The target is outer membrane protein A (OmpA) from Pseudomonadota, and the sequence used here may represent only one domain of it.

Target sequence: MNGAVLVLLAGIVAFLQHPAPDRVVLLPAPDGSVGKVIVSTAGGEKEIAQAYATAAVTPGGGVQSGSAAETEVATRYADVLQARPRRPASYLLYFQNDSDQLTDASQATLEALKQDVASRPVPEILVIGHTDLVGSSDYNDNLSLQRAQVIAGMLQQLGVQPKSLEVTGRGMREPLVPTANGVEEPRNRRVEVSVR

The binder is a nanobody (VHH) of 118 residues, with three variable loops, CDR1 to CDR3, on a framework.

Starting binder sequence: QVQLVQSGGGLVQAGGSLRLSCAASVRILRINAMGWYRQAPGKQRELVADIRSSGKTSYADSGKGRFTISRDNAKNTVYLQMNRLKPEDTAVYYCHANPSYFDSSAAWGQGTQVTVSS

Here is the predicted structure of the unmutated complex.
């Protein structure tokens, strides 16, 4: 019986809904942790809680537990594994004073970001501008968006071609380093580029 | 790099008025925003008002309707007119400027004391 396969990431508590899949394989999280999954049908129920454990629906409607080799999972379910989301990465970019040019450190970060996007099959990019807590909220909302727009333009000029590119400004609402109002903080005057 | 020199301030009775001035070392139309913060003893610095290069203004609720920010491009100066002053307005007032979109820091004036007696 070769039916549909539900592959569940470890570290996520999943409640089995009906109808149950033909076969479930439990994957470890990247940190090696493993959750647990209960597979239930009208004919039975099994809990699996070990990396690469399986639960399969028998022809009689019951549930049989087992295990799969890591190499078998990598080979047999390659399409499903490749389709799962990669972890988002976040990159921080800073401008030179009185310039729309990036700092030298941020130029290196931009190169790493380009390579990361190129390595992803369906890259999605979010560009988020930020400010410190100096100036009015309205001023900083506009400033943060303009900074983000400059970075988005740089990405496009460099040939970065994501499936989606979203640009937003968060003003002073999301400081990287907490400060009192009116306190300059260069670490907060940044553009965050999230790649997923 | 942008230098700000403040003047004005002093002691006034409640209900009175003061005008604060802030002169910039560069043309103020080239400065994205200029404005005023204040800080009372033991309190955090708070924005009072700003004016953008476009002429658009913003005011904190504490001074809205009583304070007016304005500029004189020929004198390279920004003004804060403070009317109907209250003892709660007692603070050191600081001028600030954000010179450009990409400036990593603001410029600050030296501060001027405003004291409002009851």

Residues are numbered sequentially along each chain, not by an antibody scheme. The site on OmpA combines a helical surface, running from D138 to V150, with loops that include F95 to D100, L133 to S136 and parts of A180 to R189.

All structures and effects described here come from computational prediction, not from measurement. Each variant is compared with the reference, meaning the best design up to that point. The first reference is the starting binder, which cannot be placed on the target with confidence.

## Variant 1: R52F and A107Y

With R52F in CDR2 and A107Y in CDR3, the binder is expected to bind less tightly. The pair removes a positive charge and adds aromatic bulk. Neither version has a reliable binding geometry, so contacts cannot explain the decline, and the starting binder remains the reference.

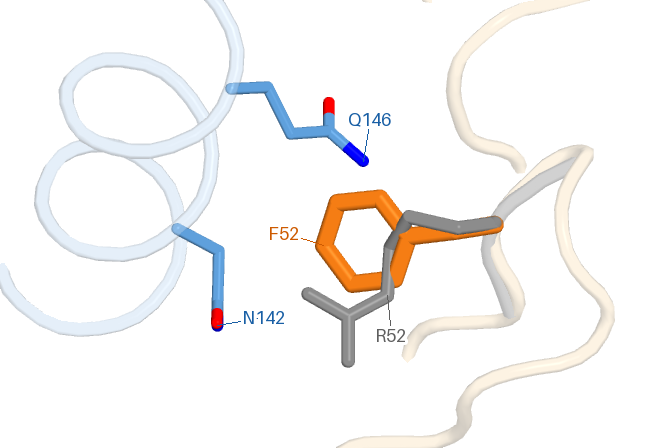
R52F near target N142 and Q146, with the old binder laid onto the new pose and, as in all close-ups, the old side chain gray, the new one orange and target residues blue. In every panel, a dashed line is a polar contact in that particular model; the text counts only contacts that most of the models share.

## Variant 2: N98H and D103G

Carrying N98H and D103G, both in CDR3, the binder is predicted to outperform the reference. A defined complex now emerges. Binder H98 lies against target V134 and Y139 and hydrogen bonds to the backbone of V134, while binder G103 pairs backbone to backbone with target D98 and S99.

Histidine offers a ring that can both pack and hydrogen bond. Glycine may let the loop approach closely, and it removes a negative charge beside an acidic target loop. Either could account for the gain. Both mutations enter the new reference.

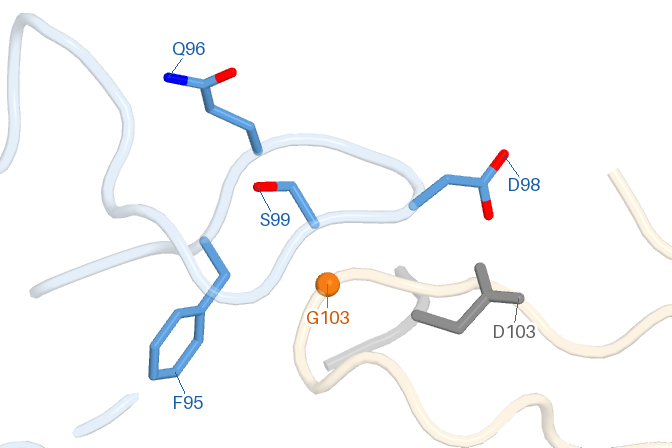
D103G beside target F95, Q96, D98 and S99.

## Variant 3: F102L and S104L

When F102L and S104L are present in CDR3, the binder's predicted hold on the target loosens. In the reference, binder F102 nestles among target F95, D100, Q146, R147 and V150, and its backbone hydrogen bonds to D100 and R147. Binder S104 only grazes target D98, R147 and R189. The variant has no dependable pose, and this comparison cannot show which leucine is responsible. The pair is dropped.

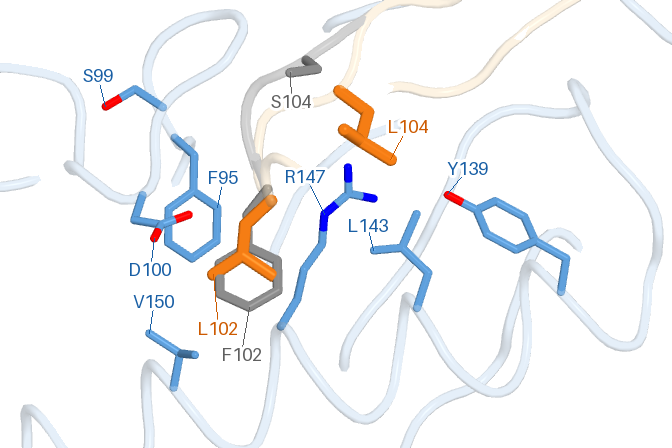
F102L and S104L among target F95, S99, D100, Y139, L143, R147 and V150.

## Variant 4: S58F

S58F, in CDR2, has an essentially neutral influence on predicted binding. The serine makes only glancing contact with target S136 and D138, whereas the phenylalanine rests against S136. A small polar residue probably offers the ring little hydrophobic surface to bury, and the reference keeps its serine.

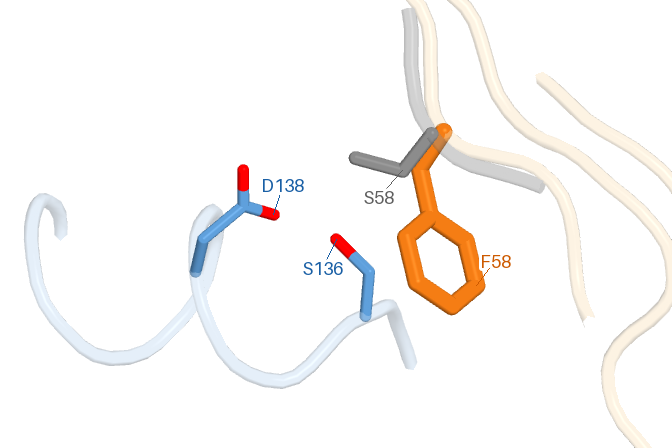
S58F next to target S136 and D138.

## Variant 5: S104I

For S104I in CDR3, the predicted outcome is a large loss of affinity. Although the serine hardly engages target D98, R147 and R189, replacing it leaves the model unable to place the binder reliably. A branched hydrophobic side chain may fit poorly near these charges or may distort the loop. S104 stays.

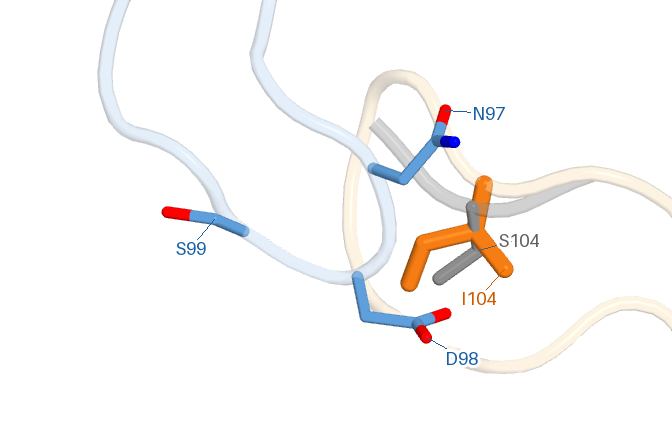
S104I beside target N97, D98 and S99.

## Variant 6: D50N

With D50N in CDR2, the binder is expected to bind far less tightly. Binder D50 hydrogen bonds to target S136, and the variant loses its well-defined pose. Asparagine is nearly the same size as aspartate but is uncharged and swaps an acceptor oxygen for a donor group, which suggests that the carboxylate itself matters. D50 is retained.

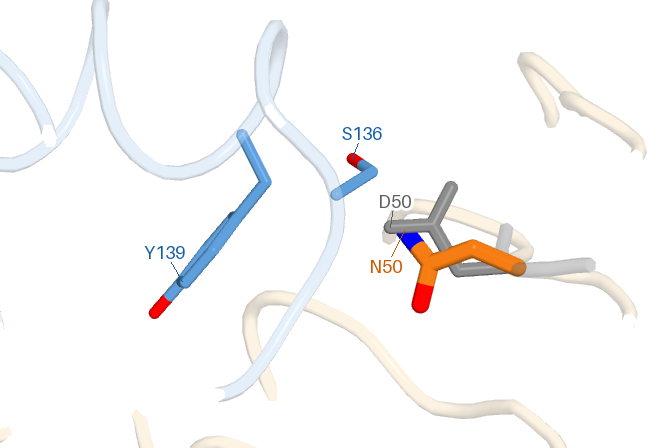
D50N near target S136 and Y139.

## Variant 7: Y101R

With the CDR3 mutation Y101R, the binder is predicted to perform much like the reference. The tyrosine lies against target D98 and S99. Arginine preserves that packing and adds a hydrogen bond to the D98 backbone, while binder R52 gains one to target S136. The extra bonds bring no clear benefit, but the result suggests that a long side chain can stand in for the ring. The reference is unchanged.

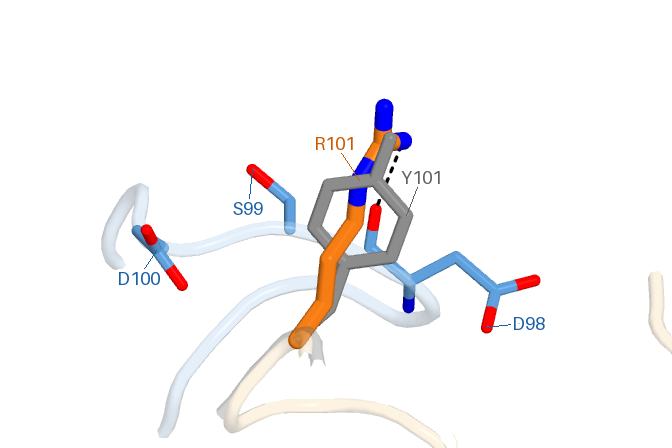
Y101R alongside target D98, S99 and D100.

## Variant 8: A33G and G103K

Once A33G in CDR1 and G103K in CDR3 are introduced, the modelled grip on the target weakens. In the reference, binder A33 packs against target Y139, and G103 makes backbone hydrogen bonds with target D98 and S99. The variant's placement is uncertain. Losing the methyl group could weaken the packing, and lysine could crowd the close backbone approach, but the effects cannot be separated. Neither mutation is kept.

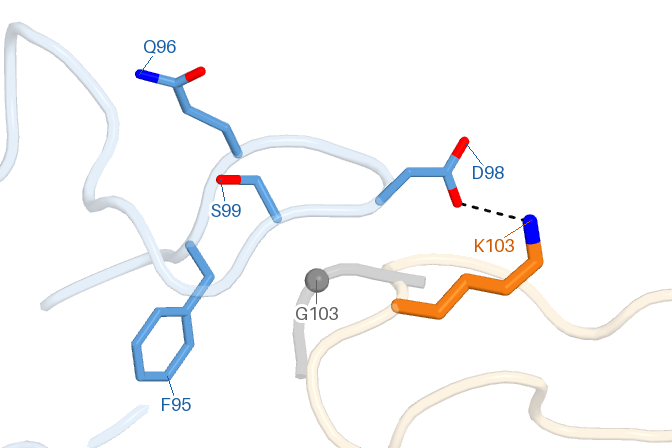
G103K beside target F95, Q96, D98 and S99.

## Variant 9: S105I and A106K

Together, S105I and A106K in CDR3 disfavor binding in the prediction. Binder S105 brushes target E184 and R189, and the backbone of A106 hydrogen bonds to target E184. Lysine might seem a natural partner for that glutamate, yet the variant yields no trustworthy complex in which to look for such a pairing. Either mutation could be at fault, and both are set aside.

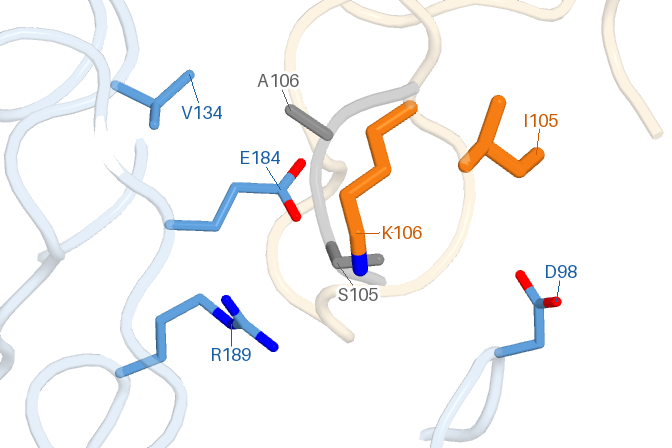
S105I and A106K near target D98, V134, E184 and R189.

## Variant 10: G103A

For G103A in CDR3, the prediction is little or no change in affinity. The glycine's backbone bonds to target D98 and S99 give way to alanine packing against target F95 and N97, with a backbone hydrogen bond to R189.

Its neighbors also shift. Binder Y101 leaves target D98 and S99 for Q146, and binder F102 gains contact with S99 while losing its backbone bond to D100. The loop appears to accommodate a methyl group by trading one set of contacts for a comparable one. Glycine remains in the reference.

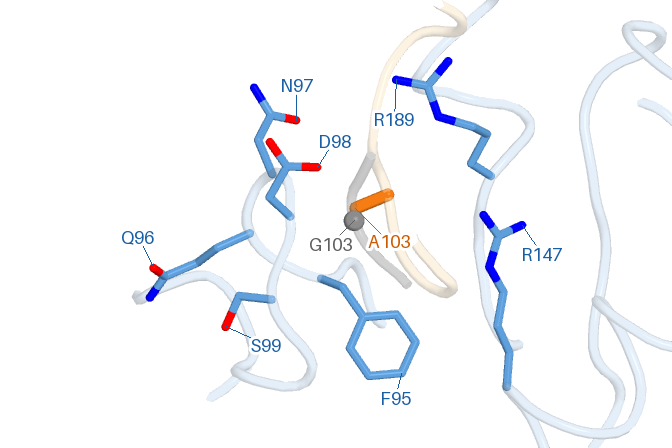
G103A amid target F95, Q96, N97, D98, S99, R147 and R189.

## Variant 11: F102L

With F102L alone in CDR3, the binder is expected to bind much more tightly. Leucine keeps the phenylalanine's packing against target F95, D100, Q146, R147 and V150, as well as the backbone bonds to D100 and R147. Nearby, the backbone of binder S105 gains a hydrogen bond to target D98.

Since the partners at position 102 are unchanged, the likely explanation is fit: a smaller, more adaptable hydrophobic side chain may let the loop settle better. The result also points to S104L as the liability in variant 3. This variant becomes the reference.

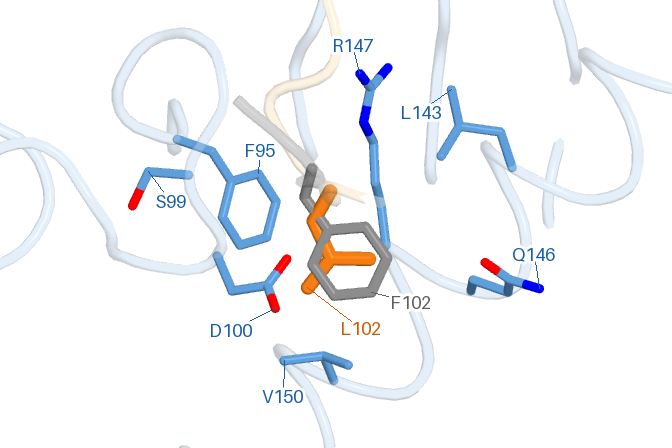
F102L surrounded by target F95, S99, D100, L143, Q146, R147 and V150.

## Variant 12: S105N

Bearing S105N in CDR3, the binder is predicted to underperform the reference. In the current complex, the serine hydrogen bonds to target N97 and D98, in addition to its backbone bond to D98. Asparagine keeps the backbone bond, but it only packs against N97 and hydrogen bonds to target R189 instead. That bond apparently fails to compensate for the weaker engagement of N97 and D98, so the mutation is not adopted.

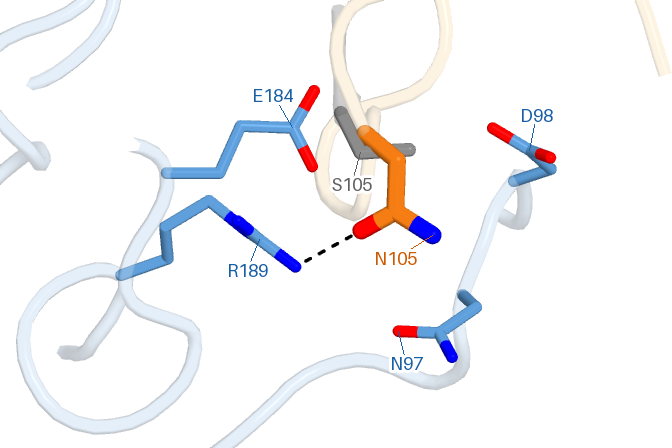
S105N near target N97, D98, E184 and R189.

## Variant 13: S104M

If S104M is present in CDR3, the binder's computed hold loosens greatly. The serine skims target D98, Y139, R147 and R189, and methionine makes similarly faint contact with N97, D98, R147 and R189. Binder D50 even gains a hydrogen bond to the backbone of target S136, so the contacts do not explain the loss. Taken with the leucine and isoleucine variants, it suggests that position 104 tolerates larger hydrophobic residues poorly. Serine stays.

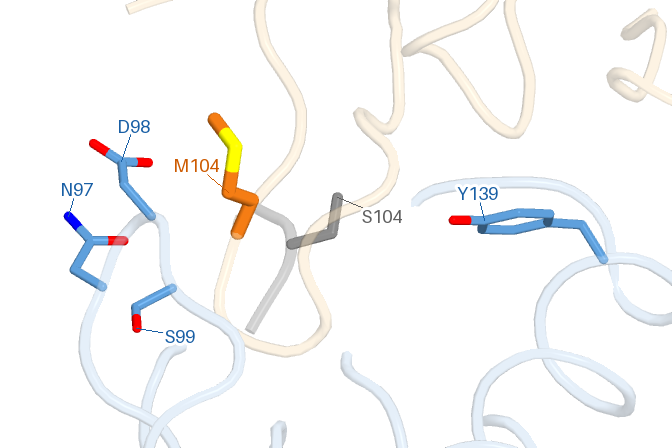
S104M near target N97, D98, S99 and Y139.

## Variant 14: Y101G

Y101G, in CDR3, strongly disfavors predicted binding. The tyrosine's packing against target D98 and S99 disappears, leaving glycine in only marginal contact with target D100. Glycine may also make the loop too flexible. Because arginine was tolerated, the position seems to need a substantial side chain, though not necessarily an aromatic one. Y101 is retained.

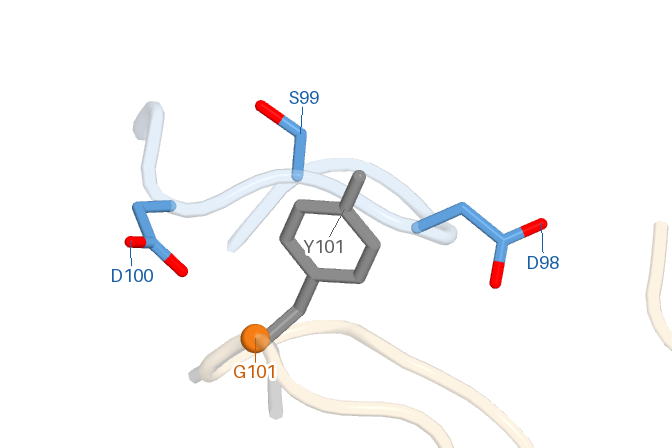
Y101G alongside target D98, S99 and D100.

## Variant 15: D50Y

For D50Y in CDR2, the computed outcome is a large drop in affinity. The aspartate's hydrogen bond to target S136 is lost, and tyrosine finds no consistent partner. Binder R52 also loses its packing on target Y139, and binder S105 its backbone bond to target D98. Both a similarly sized amide and a bulky ring have now fared badly here, which supports a specific role for the carboxylate. The reference keeps D50.

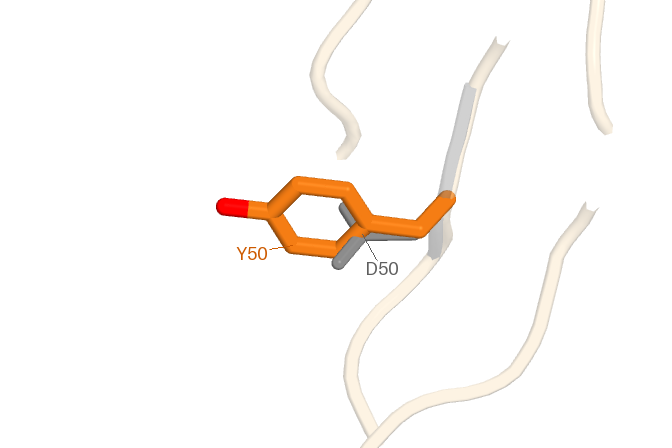
D50Y, with the old binder laid onto the new pose and no target residue close enough to be drawn.

## Variant 16: S105R

With S105R in CDR3, the binder is expected to bind more tightly. Arginine gives up the serine's side-chain hydrogen bonds to target N97 and D98, but it packs against both, keeps the backbone bond to D98 and forms a salt bridge with that aspartate. Its reach and positive charge plausibly strengthen the attachment to the acidic loop, where asparagine weakened it. The mutation is carried forward.

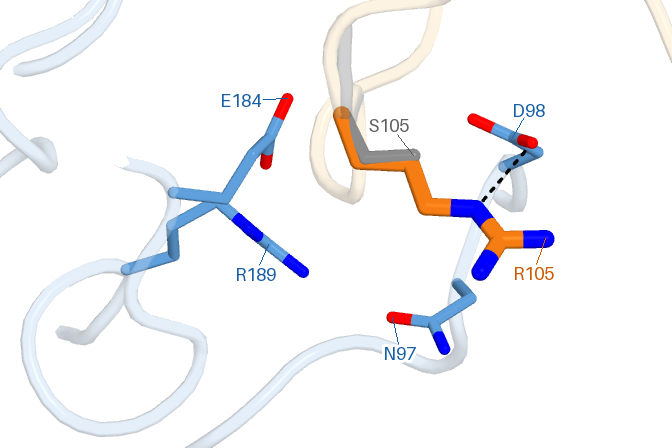
S105R near target N97, D98, E184 and R189.

## What the target asks of a binder

The best design is variant 16, which carries N98H, D103G, F102L and S105R. It is predicted to bind far better than the starting nanobody, and its interface is modelled with confidence.

Final binder sequence: QVQLVQSGGGLVQAGGSLRLSCAASVRILRINAMGWYRQAPGKQRELVADIRSSGKTSYADSGKGRFTISRDNAKNTVYLQMNRLKPEDTAVYYCHAHPSYLGSRAAWGQGTQVTVSS

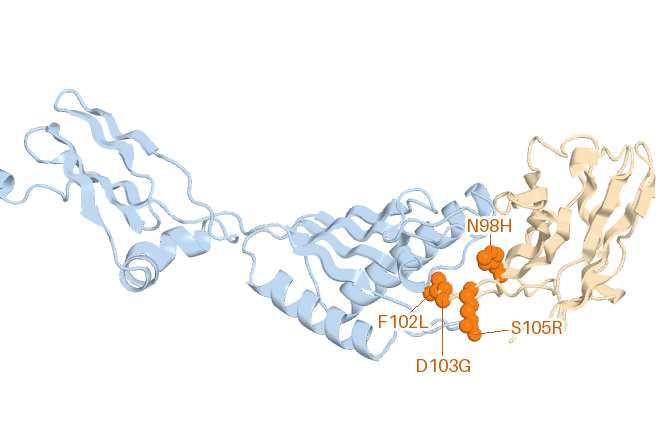
The whole final complex, with the target pale blue, the binder pale orange and the side chains that differ from the start as orange spheres.

The predictions favor an interface led by CDR3. At binder position 102 they prefer leucine to phenylalanine for filling the space between target F95 and the helix bearing Q146, R147 and V150. Along the acidic target loop containing D98 and S99, they favor a substantial side chain at 101 (tyrosine or arginine), a small residue at 103 (glycine or alanine) and arginine at 105 to pair with D98.

A second patch spans target V134 to Y139. Binder H98, assessed only together with D103G, packs and hydrogen bonds with V134 and Y139, and aspartate is strongly preferred at binder position 50, opposite S136. In the final model, binder N32 and A33 also lie against Y139, and binder R52 and K56 form salt bridges with target D138. Framework residues Y37, R45, L47 and W108 extend the contact across target V134 to S136, G182 and E184, although their contributions are untested.

The predictions argue against replacing D50, stripping the side chain from position 101, placing asparagine at 105, or exchanging the small, polar S104 for a larger hydrophobic residue, however little that serine seems to touch the target.